# Editing a minibinder against a bacterial tRNA-specific adenosine deaminase

The target is a bacterial tRNA-specific adenosine deaminase.

Target sequence: MKQFFMKLALEEAKKALETGDVPIGCVITYRGEVIAKDHNRVEEFSDPTAHAEILAISTAGRKIGVKNLRECEIYVTLEPCPMCAGAIALAGFKKLYFGAFNLKHGAVANRFFIAEEYKIPWEHIPCKECENLLKEFFKGVRKGEF

Starting minibinder: NKEERLKFLIPAVLSNLSYLEDEDDEEEVEEILEIFEERAEELGEDAEKAARKLRAAVEANPGDIKKIVKAFKKAIQ

Modelled complex:
Amino acid sequence: MKQFFMKLALEEAKKALETGDVPIGCVITYRGEVIAKDHNRVEEFSDPTAHAEILAISTAGRKIGVKNLRECEIYVTLEPCPMCAGAIALAGFKKLYFGAFNLKHGAVANRFFIAEEYKIPWEHIPCKECENLLKEFFKGVRKGEF
Amino acid sequence: NKEERLKFLIPAVLSNLSYLEDEDDEEEVEEILEIFEERAEELGEDAEKAARKLRAAVEANPGDIKKIVKAFKKAIQ
Repeated sequence: MKQFFMKLALEEAKKALETGDVPIGCVITYRGEVIAKDHNRVEEFSDPTAHAEILAISTAGRKIGVKNLRECEIYVTLEPCPMCAGAIALAGFKKLYFGAFNLKHGAVANRFFIAEEYKIPWEHIPCKECENLLKEFFKGVRKGEF
Repeated sequence: NKEERLKFLIPAVLSNLSYLEDEDDEEEVEEILEIFEERAEELGEDAEKAARKLRAAVEANPGDIKKIVKAFKKAIQ
């Protein structure tokens, strides 16, 4: 089940490529069922906070109709940044999963340790496709900057 | 826990280096190395030793990221 939900997040991540957005996807489950999914839309919405996690959390909150997501699990293709890790922690998720480490800005296991501080259980689900998708995207960006 | 954080940092460094194996980007390799060195100062001597091993692998294998990764993995086993 965990690998299946991470694959769904990966498929969502691919949609971000259509708008030139960093290909990060997010899936939120409630009692084993997907209740929200989204992808990075920073470029699409011209909104620096329009990360996959933020958008999916907002949708899940509206769908369940509660202020916290204690019964929900969240799957993200890339280790959350400080903004998103904070949102996940304050939402009170039952568990966080991510596919790829975020060396520069990761706020779970790398730059900061927000999930640990807020006692949000988390697990790294190795996802080579998640890594390769990011690799190919940033390779194109670097070449465009020359 | 510093020991546990090092266990996550090393795979993250390796993953980021592997992203560059088809693209010999020495500037990005140096950036990754500098991040590792900075984080290692916060984590203590074992982490600093690992960062020194990566720098040695980079210096011994300029422009060859596959050899850098292989040498680093061997050095930290």

Every structure and every shift in binding described here is a computer prediction, and none has been checked by experiment.

1. Q: What does Val13→Ile/Asp25→Leu/Glu28→Lys/Glu42→Val do to the starting design, our first baseline? The binder's Val13, in helix 1, rests on target Leu103, and loop residue Asp25 grazes target Arg142. In helix 2, Glu28 forms a salt bridge with target Lys104, while Glu42 has no regular partner.

A: The mutant ranks lower, with no reliable binding pose. Facing Lys104 with another lysine may turn attraction into repulsion, but any of the edits could be responsible.

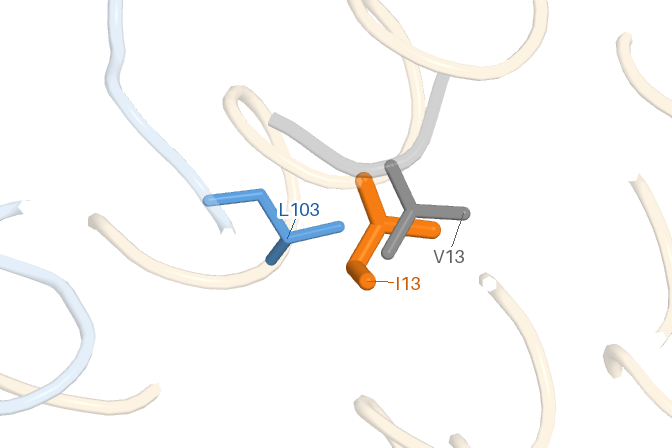
Val13→Ile beside target Leu103, with the old side chain gray, the new one orange and target residues blue, as in all the close-ups. Throughout, dashed lines are the polar contacts of just the one model drawn; the description keeps to bonds found in a majority of the models.

2. Q: How does Ile35→Asp fare? This helix 2 isoleucine packs against target Leu103 and Lys104.

A: It is predicted to diminish binding, and the binder's placement becomes uncertain. This baseline may depend on that hydrophobic packing, which a short, charged side chain supplies poorly.

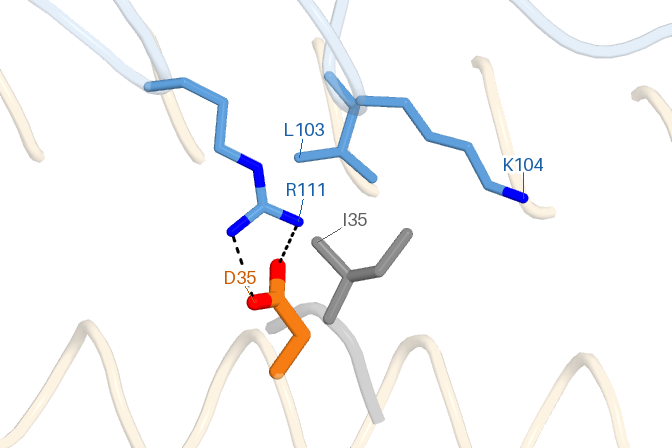
Ile35→Asp with target Leu103, Lys104 and Arg111.

3. Q: What about Asn1→Ser/Arg5→Asn/Asp22→Val/Glu42→Phe? Asn1, at the binder's tip, brushes target Glu116. In helix 1, Arg5 lies against target Phe113 and pairs with Glu116, and Asp22 pairs with target Lys135. Glu42 has no lasting contact.

A: These edits are expected to hurt, and no dependable pose emerges. Removing the charges behind two salt bridges is a plausible cause, though neither removal is tested alone.

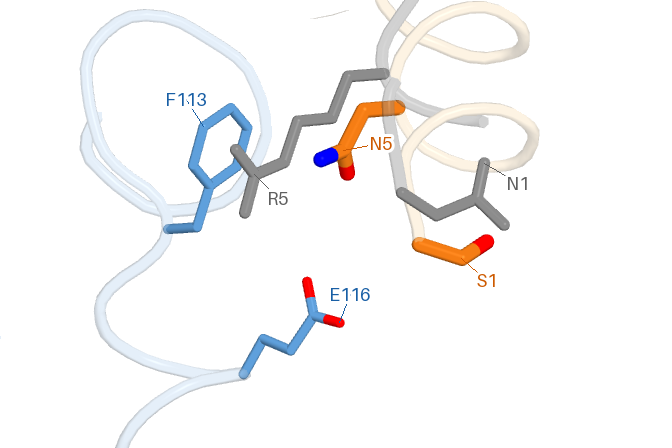
Arg5→Asn and Asn1→Ser near target Phe113 and Glu116.

4. Q: Where does Ser15→Asn/Glu23→Asp land? Both sit in helix 1, where Ser15 hydrogen-bonds to target Glu131 and Glu23 leans on target Lys139.

A: Predicted binding is about the same, so the baseline stays. Asn15 touches Glu131 without the hydrogen bond, Asp23 forms a salt bridge with target Arg142, and the binder's Tyr19 moves from target Glu131 to Leu134. The gains and losses seem to cancel.

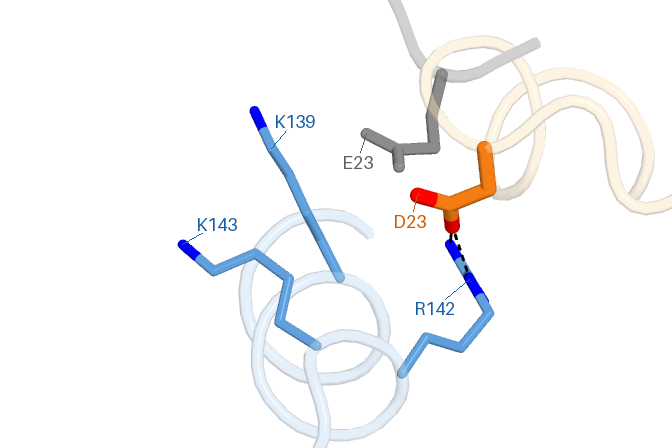
Glu23→Asp with target Lys139, Arg142 and Lys143.

5. Q: What comes of Pro11→Tyr/Ser15→Thr/Glu23→Asp/Arg39→Asn? Pro11, in helix 1, only skims target Phe101, while Ser15 and Glu23 meet target Glu131 and Lys139. Arg39, in helix 2, hydrogen-bonds to the backbone of target Leu103 and Lys104 but also lies against the positive Arg111.

A: The mutant ranks higher and becomes the baseline. The binder shifts: Tyr11 packs on target Phe101 and His124 and hydrogen-bonds to the histidine, Thr15 also meets Phe101, and Asp23 has no steady partner. Asn39 hydrogen-bonds to target Asn110 and the Arg111 backbone, and Arg5 adds a salt bridge to target Glu117. Better coverage of Phe101 and relief of charge repulsion may both contribute.

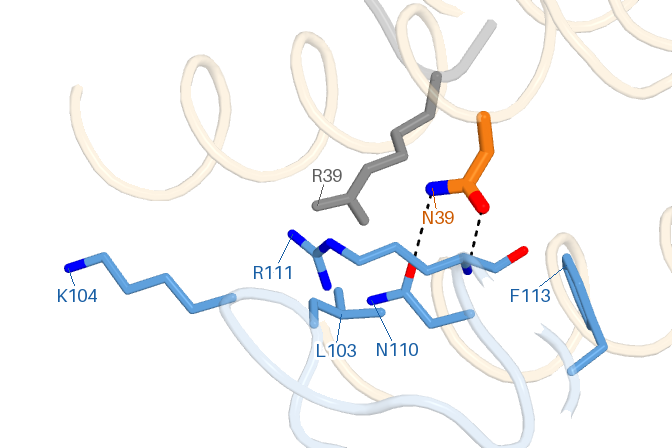
Arg39→Asn among target Leu103, Lys104, Asn110, Arg111 and Phe113.

6. Q: How does the design respond to Phe8→Met/Ala12→Glu? In helix 1, Phe8 contacts target Ala109, Glu116 and Trp122, and Ala12 sits on target Phe101.

A: The pair is predicted to diminish binding sharply, leaving no trustworthy pose. Glutamate may be too large and too charged to lie against Phe101, and methionine gives up a flat ring that covered a largely nonpolar patch.

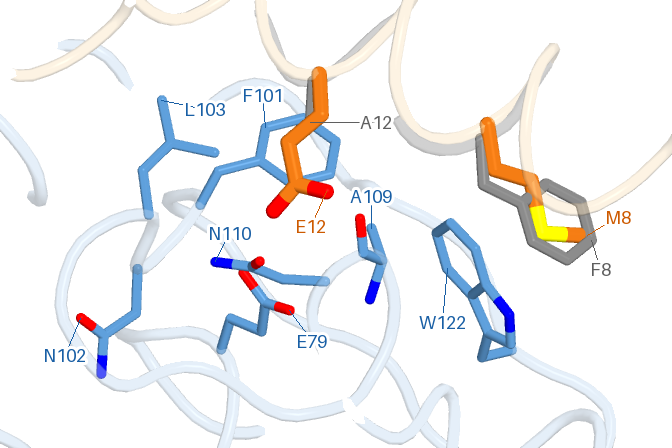
Ala12→Glu and Phe8→Met, overlaid on the baseline's pose, near target Phe101, Leu103, Ala109 and Trp122.

7. Q: And Phe8→Tyr/Asn16→Lys? Phe8 lies on target Ala109, Glu116 and Trp122, and Asn16, two turns along helix 1, touches target Leu103.

A: This combination is predicted to boost binding and is carried forward. Tyr8 packs on target Ala109, Phe113 and Trp122. Lys16 keeps the Leu103 contact, hydrogen-bonds to the Phe101 backbone and pairs with target Glu131. Lysine probably suits the spot because its greasy stem ends in a charge, although Tyr8 may share the credit. Elsewhere, binder Asp23 and Glu28 pair with target Lys135, while Glu31 loses its bridge to target Lys104.

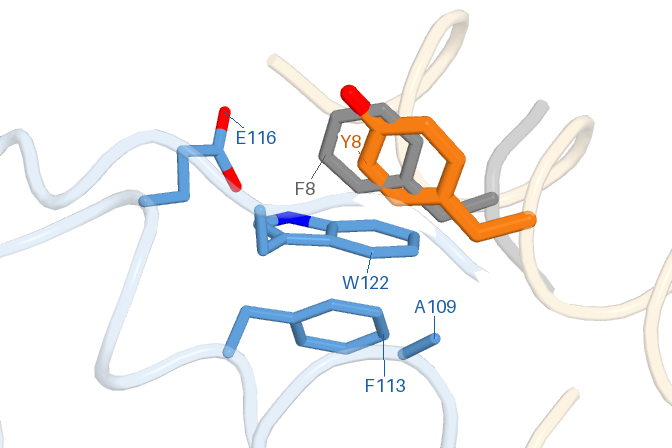
Phe8→Tyr with target Ala109, Phe113, Glu116 and Trp122.

8. Q: What is the effect of Tyr11→Ile/Ala12→Val? Both helix 1 residues touch target Phe101, and Tyr11 also packs against and hydrogen-bonds to target His124.

A: The mutant ranks far lower and cannot be placed with confidence. Isoleucine has neither the ring nor the hydroxyl of tyrosine, and branched valine may crowd Phe101. Either change could explain the drop.

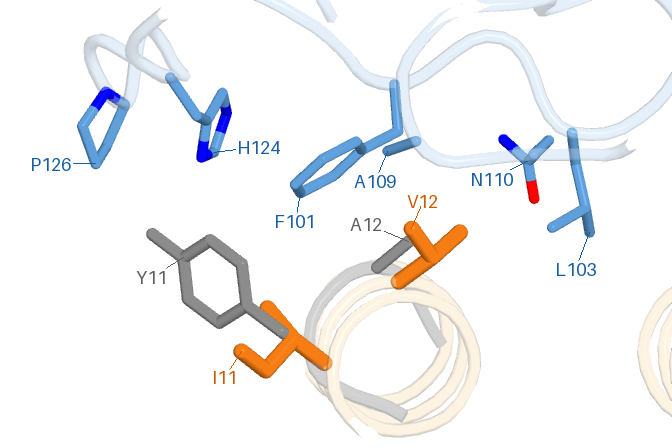
Ala12→Val and Tyr11→Ile near target Phe101, Leu103 and His124.

9. Q: Does Leu20→Ala/Asp22→Glu change anything? Late in helix 1, Leu20 has only a glancing contact with target Lys135, and Asp22 now has no consistent partner.

A: The edits are expected to help, and both join the baseline. Ala20 makes no steady contact, but Glu22 forms a salt bridge with target Lys128, perhaps thanks to its longer reach. Binder Asp23 also pairs with Lys128, and Asp25 with Lys135, so a run of acids now faces these target lysines.

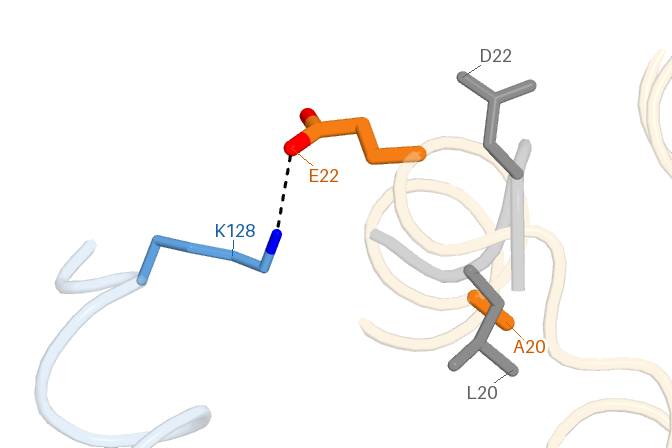
Asp22→Glu and Leu20→Ala with target Lys128, the unedited binder laid onto the mutant's pose.

10. Q: How does Ile35→Asp fare on the present baseline? The helix 2 isoleucine still packs against target Leu103 and Lys104.

A: Here it ranks higher and is kept. Asp35 holds both contacts and adds a salt bridge to Lys104, the reverse of its fortunes in mutant 2. Lys104 has since lost its acidic partners on the binder, and a better-anchored helix 1 may have made the isoleucine dispensable. An edit's value depends on its surroundings.

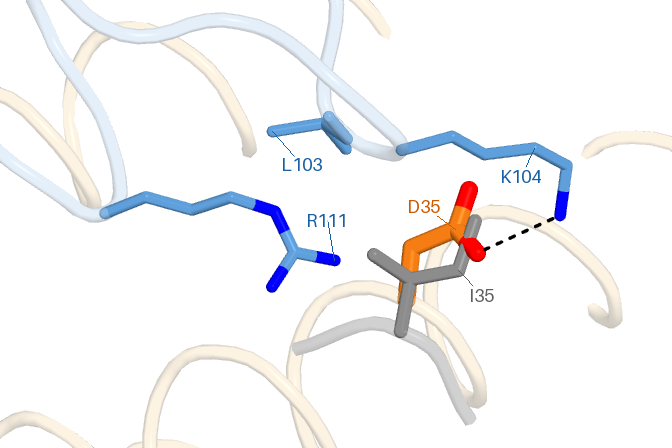
Ile35→Asp beside target Leu103, Lys104 and Arg111.

11. Q: What happens with Ala12→Leu alone? The alanine's methyl group points from helix 1 onto target Phe101.

A: Predicted binding falls steeply, and no convincing pose remains. Leucine is nonpolar like alanine, so size is the likely problem: the helix seems to lie too close to the target for a bigger side chain. That would also fit mutants 6 and 8.

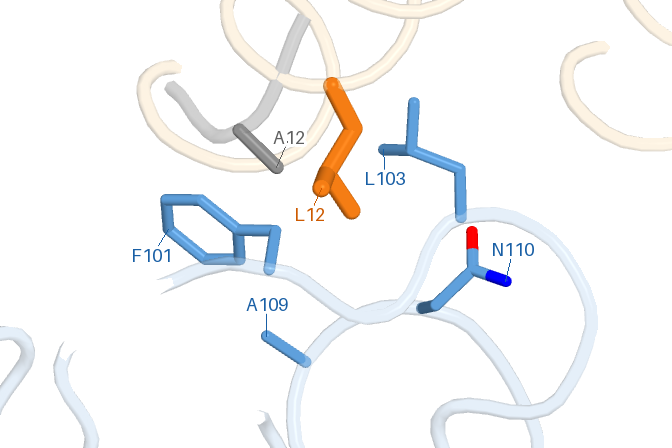
Ala12→Leu among target Phe101, Leu103, Ala109 and Asn110.

12. Q: Where does Leu9→Phe/Tyr19→His/Glu28→Asn/Leu43→Phe rank? In helix 1, Leu9 brushes target Leu103, Ala109 and Asn110, and Tyr19 packs on target Lys128 and Glu131. In helix 2, Glu28 sits near the like-charged Glu131, and Leu43 touches target Phe113.

A: It ranks lower, despite some new contacts. Both phenylalanines meet target Asn110, His19 hydrogen-bonds to Glu131, and Asn28 to target Lys135. However, the unedited Tyr11 loses its hold on target His124, which may outweigh those gains.

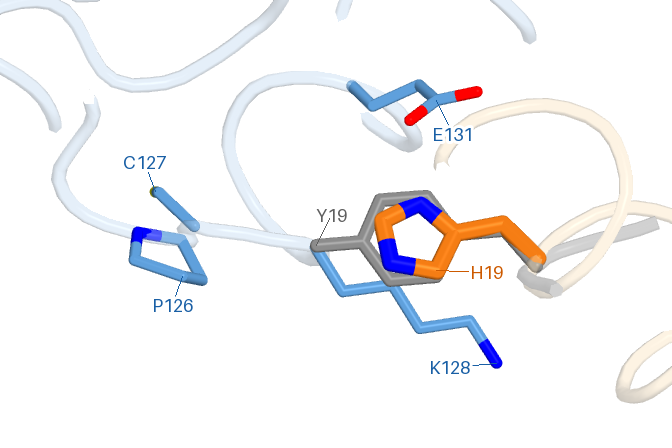
Tyr19→His with target Pro126, Cys127, Lys128 and Glu131.

13. Q: What does Tyr11→Phe do? The tyrosine packs on target Phe101 and His124 and hydrogen-bonds to the latter, and the edit removes only its hydroxyl.

A: It is expected to hurt. Phe11 stays on Phe101 but loses both the hydrogen bond and the packing with His124. This single edit suggests that the hydroxyl is what ties the ring to the histidine.

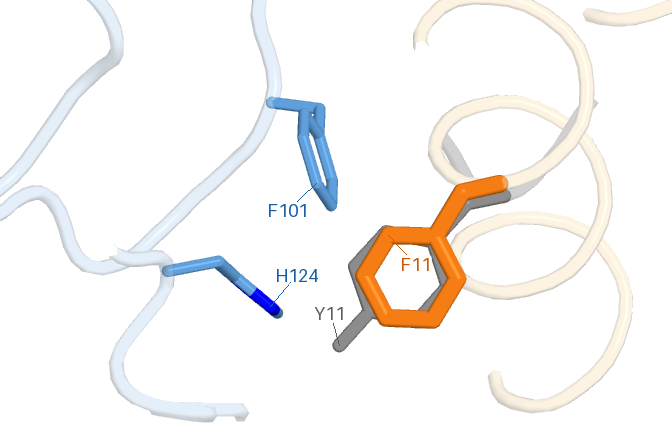
Tyr11→Phe with target Phe101 and His124.

14. Q: What follows from Glu28→Arg/Asp35→Gly in helix 2? Glu28 lies close to the negative target Glu131, while Asp35 touches target Leu103 and pairs with Lys104.

A: The pair is predicted to boost binding and becomes the baseline. Arg28 forms a salt bridge with Glu131, packs on target Phe146 and hydrogen-bonds to its backbone. Gly35 has no steady contact, but binder Ile32 settles against Leu103. Turning repulsion into attraction is the likeliest gain, though glycine's part is not isolated. Lysine at position 28 appeared in the lower-ranked mutant 1, when that position faced Lys104 instead.

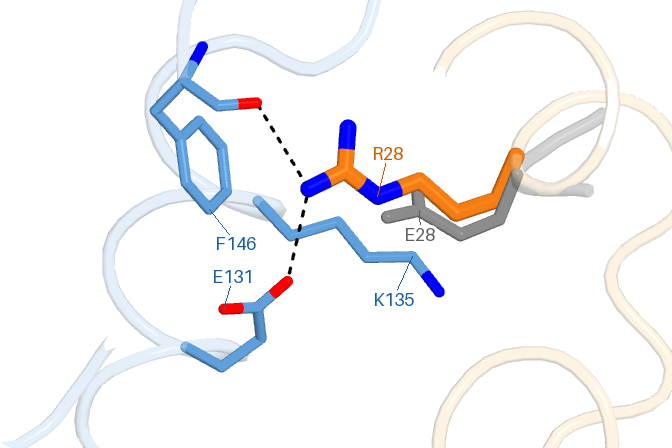
Glu28→Arg with target Glu131, Lys135 and Phe146.

15. Q: How about Leu9→Gln/Tyr19→Asn? Along helix 1, Leu9 now packs on target Asn110, and Tyr19 lies against target Lys128 and Glu131.

A: These edits are expected to hurt badly, and the pose is no longer well defined. Both put polar amides where packing side chains were. Asparagine in particular may be too small to cover what the tyrosine ring did.

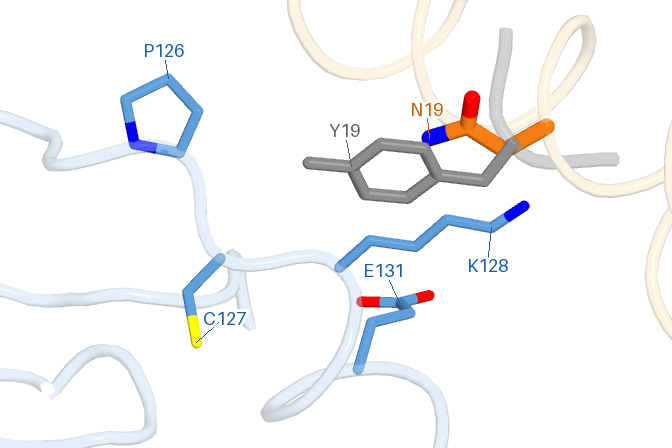
Tyr19→Asn, overlaid on the baseline's pose, with target Pro126, Cys127, Lys128 and Glu131.

16. Q: What results from Arg5→Tyr/Leu9→Tyr/Glu31→Gln/Asn39→Tyr? In helix 1, Arg5 touches target Phe113 and pairs with Glu116 and Glu117, and Leu9 meets target Asn110. In helix 2, Glu31 touches target Gly144, while Asn39 contacts Asn110 and hydrogen-bonds to the target's Leu103 backbone.

A: The mutant ranks much lower, without a credible pose. Tyrosine cannot replace Arg5's salt bridges, and new rings at positions 9 and 39 may crowd Asn110. The blame cannot be divided among the edits.

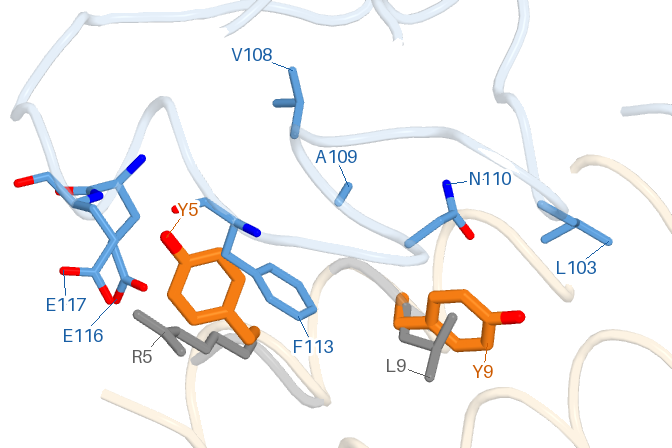
Arg5→Tyr and Leu9→Tyr, overlaid on the baseline's pose, near target Asn110, Phe113, Glu116 and Glu117.

17. Q: What does Ala12→Ser/Val13→Ala bring? In helix 1, Ala12 rests on target Phe101, and Val13 now only skims target Leu103.

A: The ranking is essentially unchanged, and the baseline stands. Ser12 keeps the Phe101 contact and hydrogen-bonds to target Asn110, Ala13 has no steady partner, and Arg28 loses its hydrogen bond to target Phe146. Serine is apparently small enough to fit at position 12.

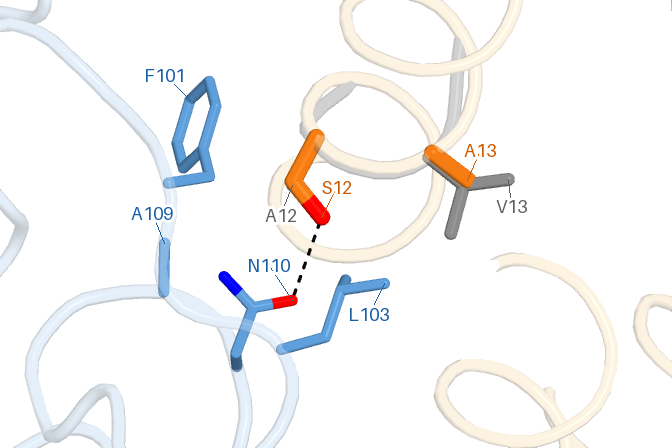
Ala12→Ser and Val13→Ala with target Phe101, Leu103, Ala109 and Asn110.

18. Q: How does Glu27→Tyr play out? This helix 2 glutamate makes only slight contact with target Lys143.

A: It is predicted to diminish binding. Tyr27 finds no stable partner, and binder Glu31 ends up near the like-charged target Glu145. A loose attraction to Lys143 may also be lost, but the contacts explain this result only in part.

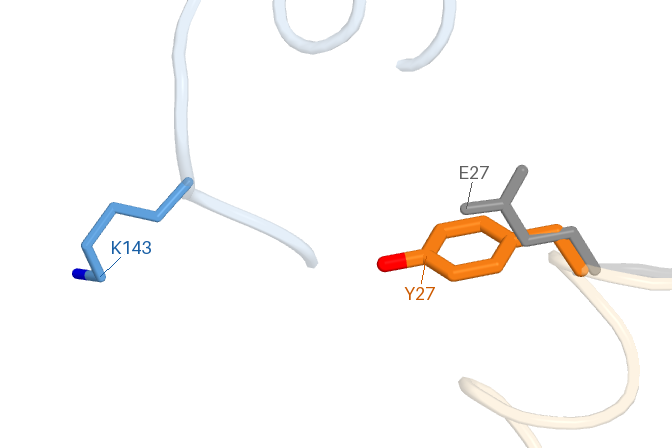
Glu27→Tyr near target Lys143.

19. Q: And what of Leu9→His/Ala12→Arg? These helix 1 residues pack on target Asn110 and Phe101, respectively.

A: A large loss of binding is predicted, and the binder has no clear placement. Arginine probably overfills position 12, as leucine seemed to, though the histidine may contribute.

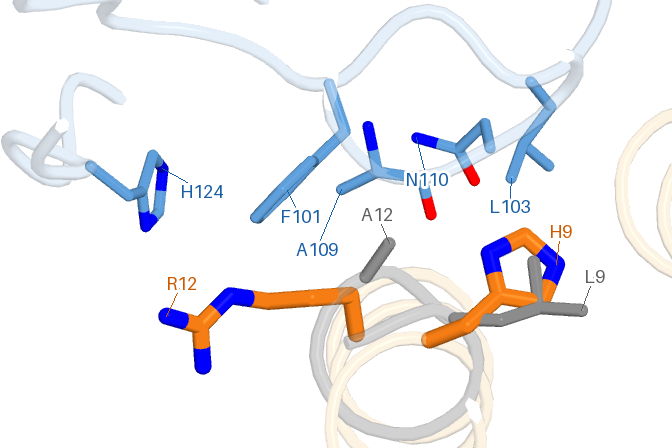
Ala12→Arg and Leu9→His, overlaid on the baseline's pose, near target Phe101, Leu103, Asn110 and His124.

The best design overall is mutant 14, which ranks far higher than the start and has a confidently predicted interface. It carries Phe8→Tyr/Pro11→Tyr/Ser15→Thr/Asn16→Lys/Leu20→Ala/Asp22→Glu/Glu23→Asp/Glu28→Arg/Ile35→Gly/Arg39→Asn.

Final sequence: NKEERLKYLIYAVLTKLSYAEEDDDEERVEEILEGFEENAEELGEDAEKAARKLRAAVEANPGDIKKIVKAFKKAIQ

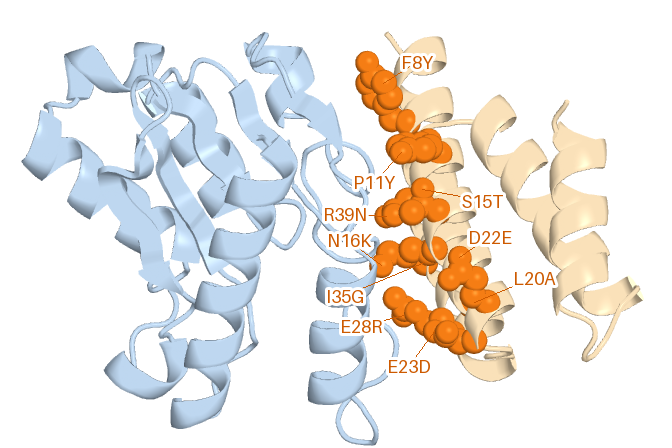
The whole final complex, with the target pale blue, the binder pale orange and side chains that differ from the start as orange spheres.

So what does this target want? The predictions favor a first helix laid closely over the target's Phe101. Binder position 12 should be small, alanine or serine, and position 11 does best with tyrosine, whose hydroxyl reaches target His124. Thr15 adds to that packing, an aromatic ring at position 8 covers target Ala109 and Trp122, and Tyr19 lies on target Lys128 and Glu131. Every mutant that replaces Leu9 ranks lower, though always alongside other edits.

Around this core, the predictions favor matched charges: Arg5 for target Glu116 and Glu117, Lys16 and Arg28 for target Glu131, and acids at binder positions 22, 23 and 25 for target Lys128 and Lys135. On helix 2, Ile32 and Leu43 pack on target Leu103 and Phe113, and a neutral Asn39 sits by target Asn110, while the choice at position 35 depends on context. The predictions argue against bulk at position 12, losing the Tyr11 hydroxyl, trading Glu27 for tyrosine, and placing like charges beside target Arg111 or Glu131.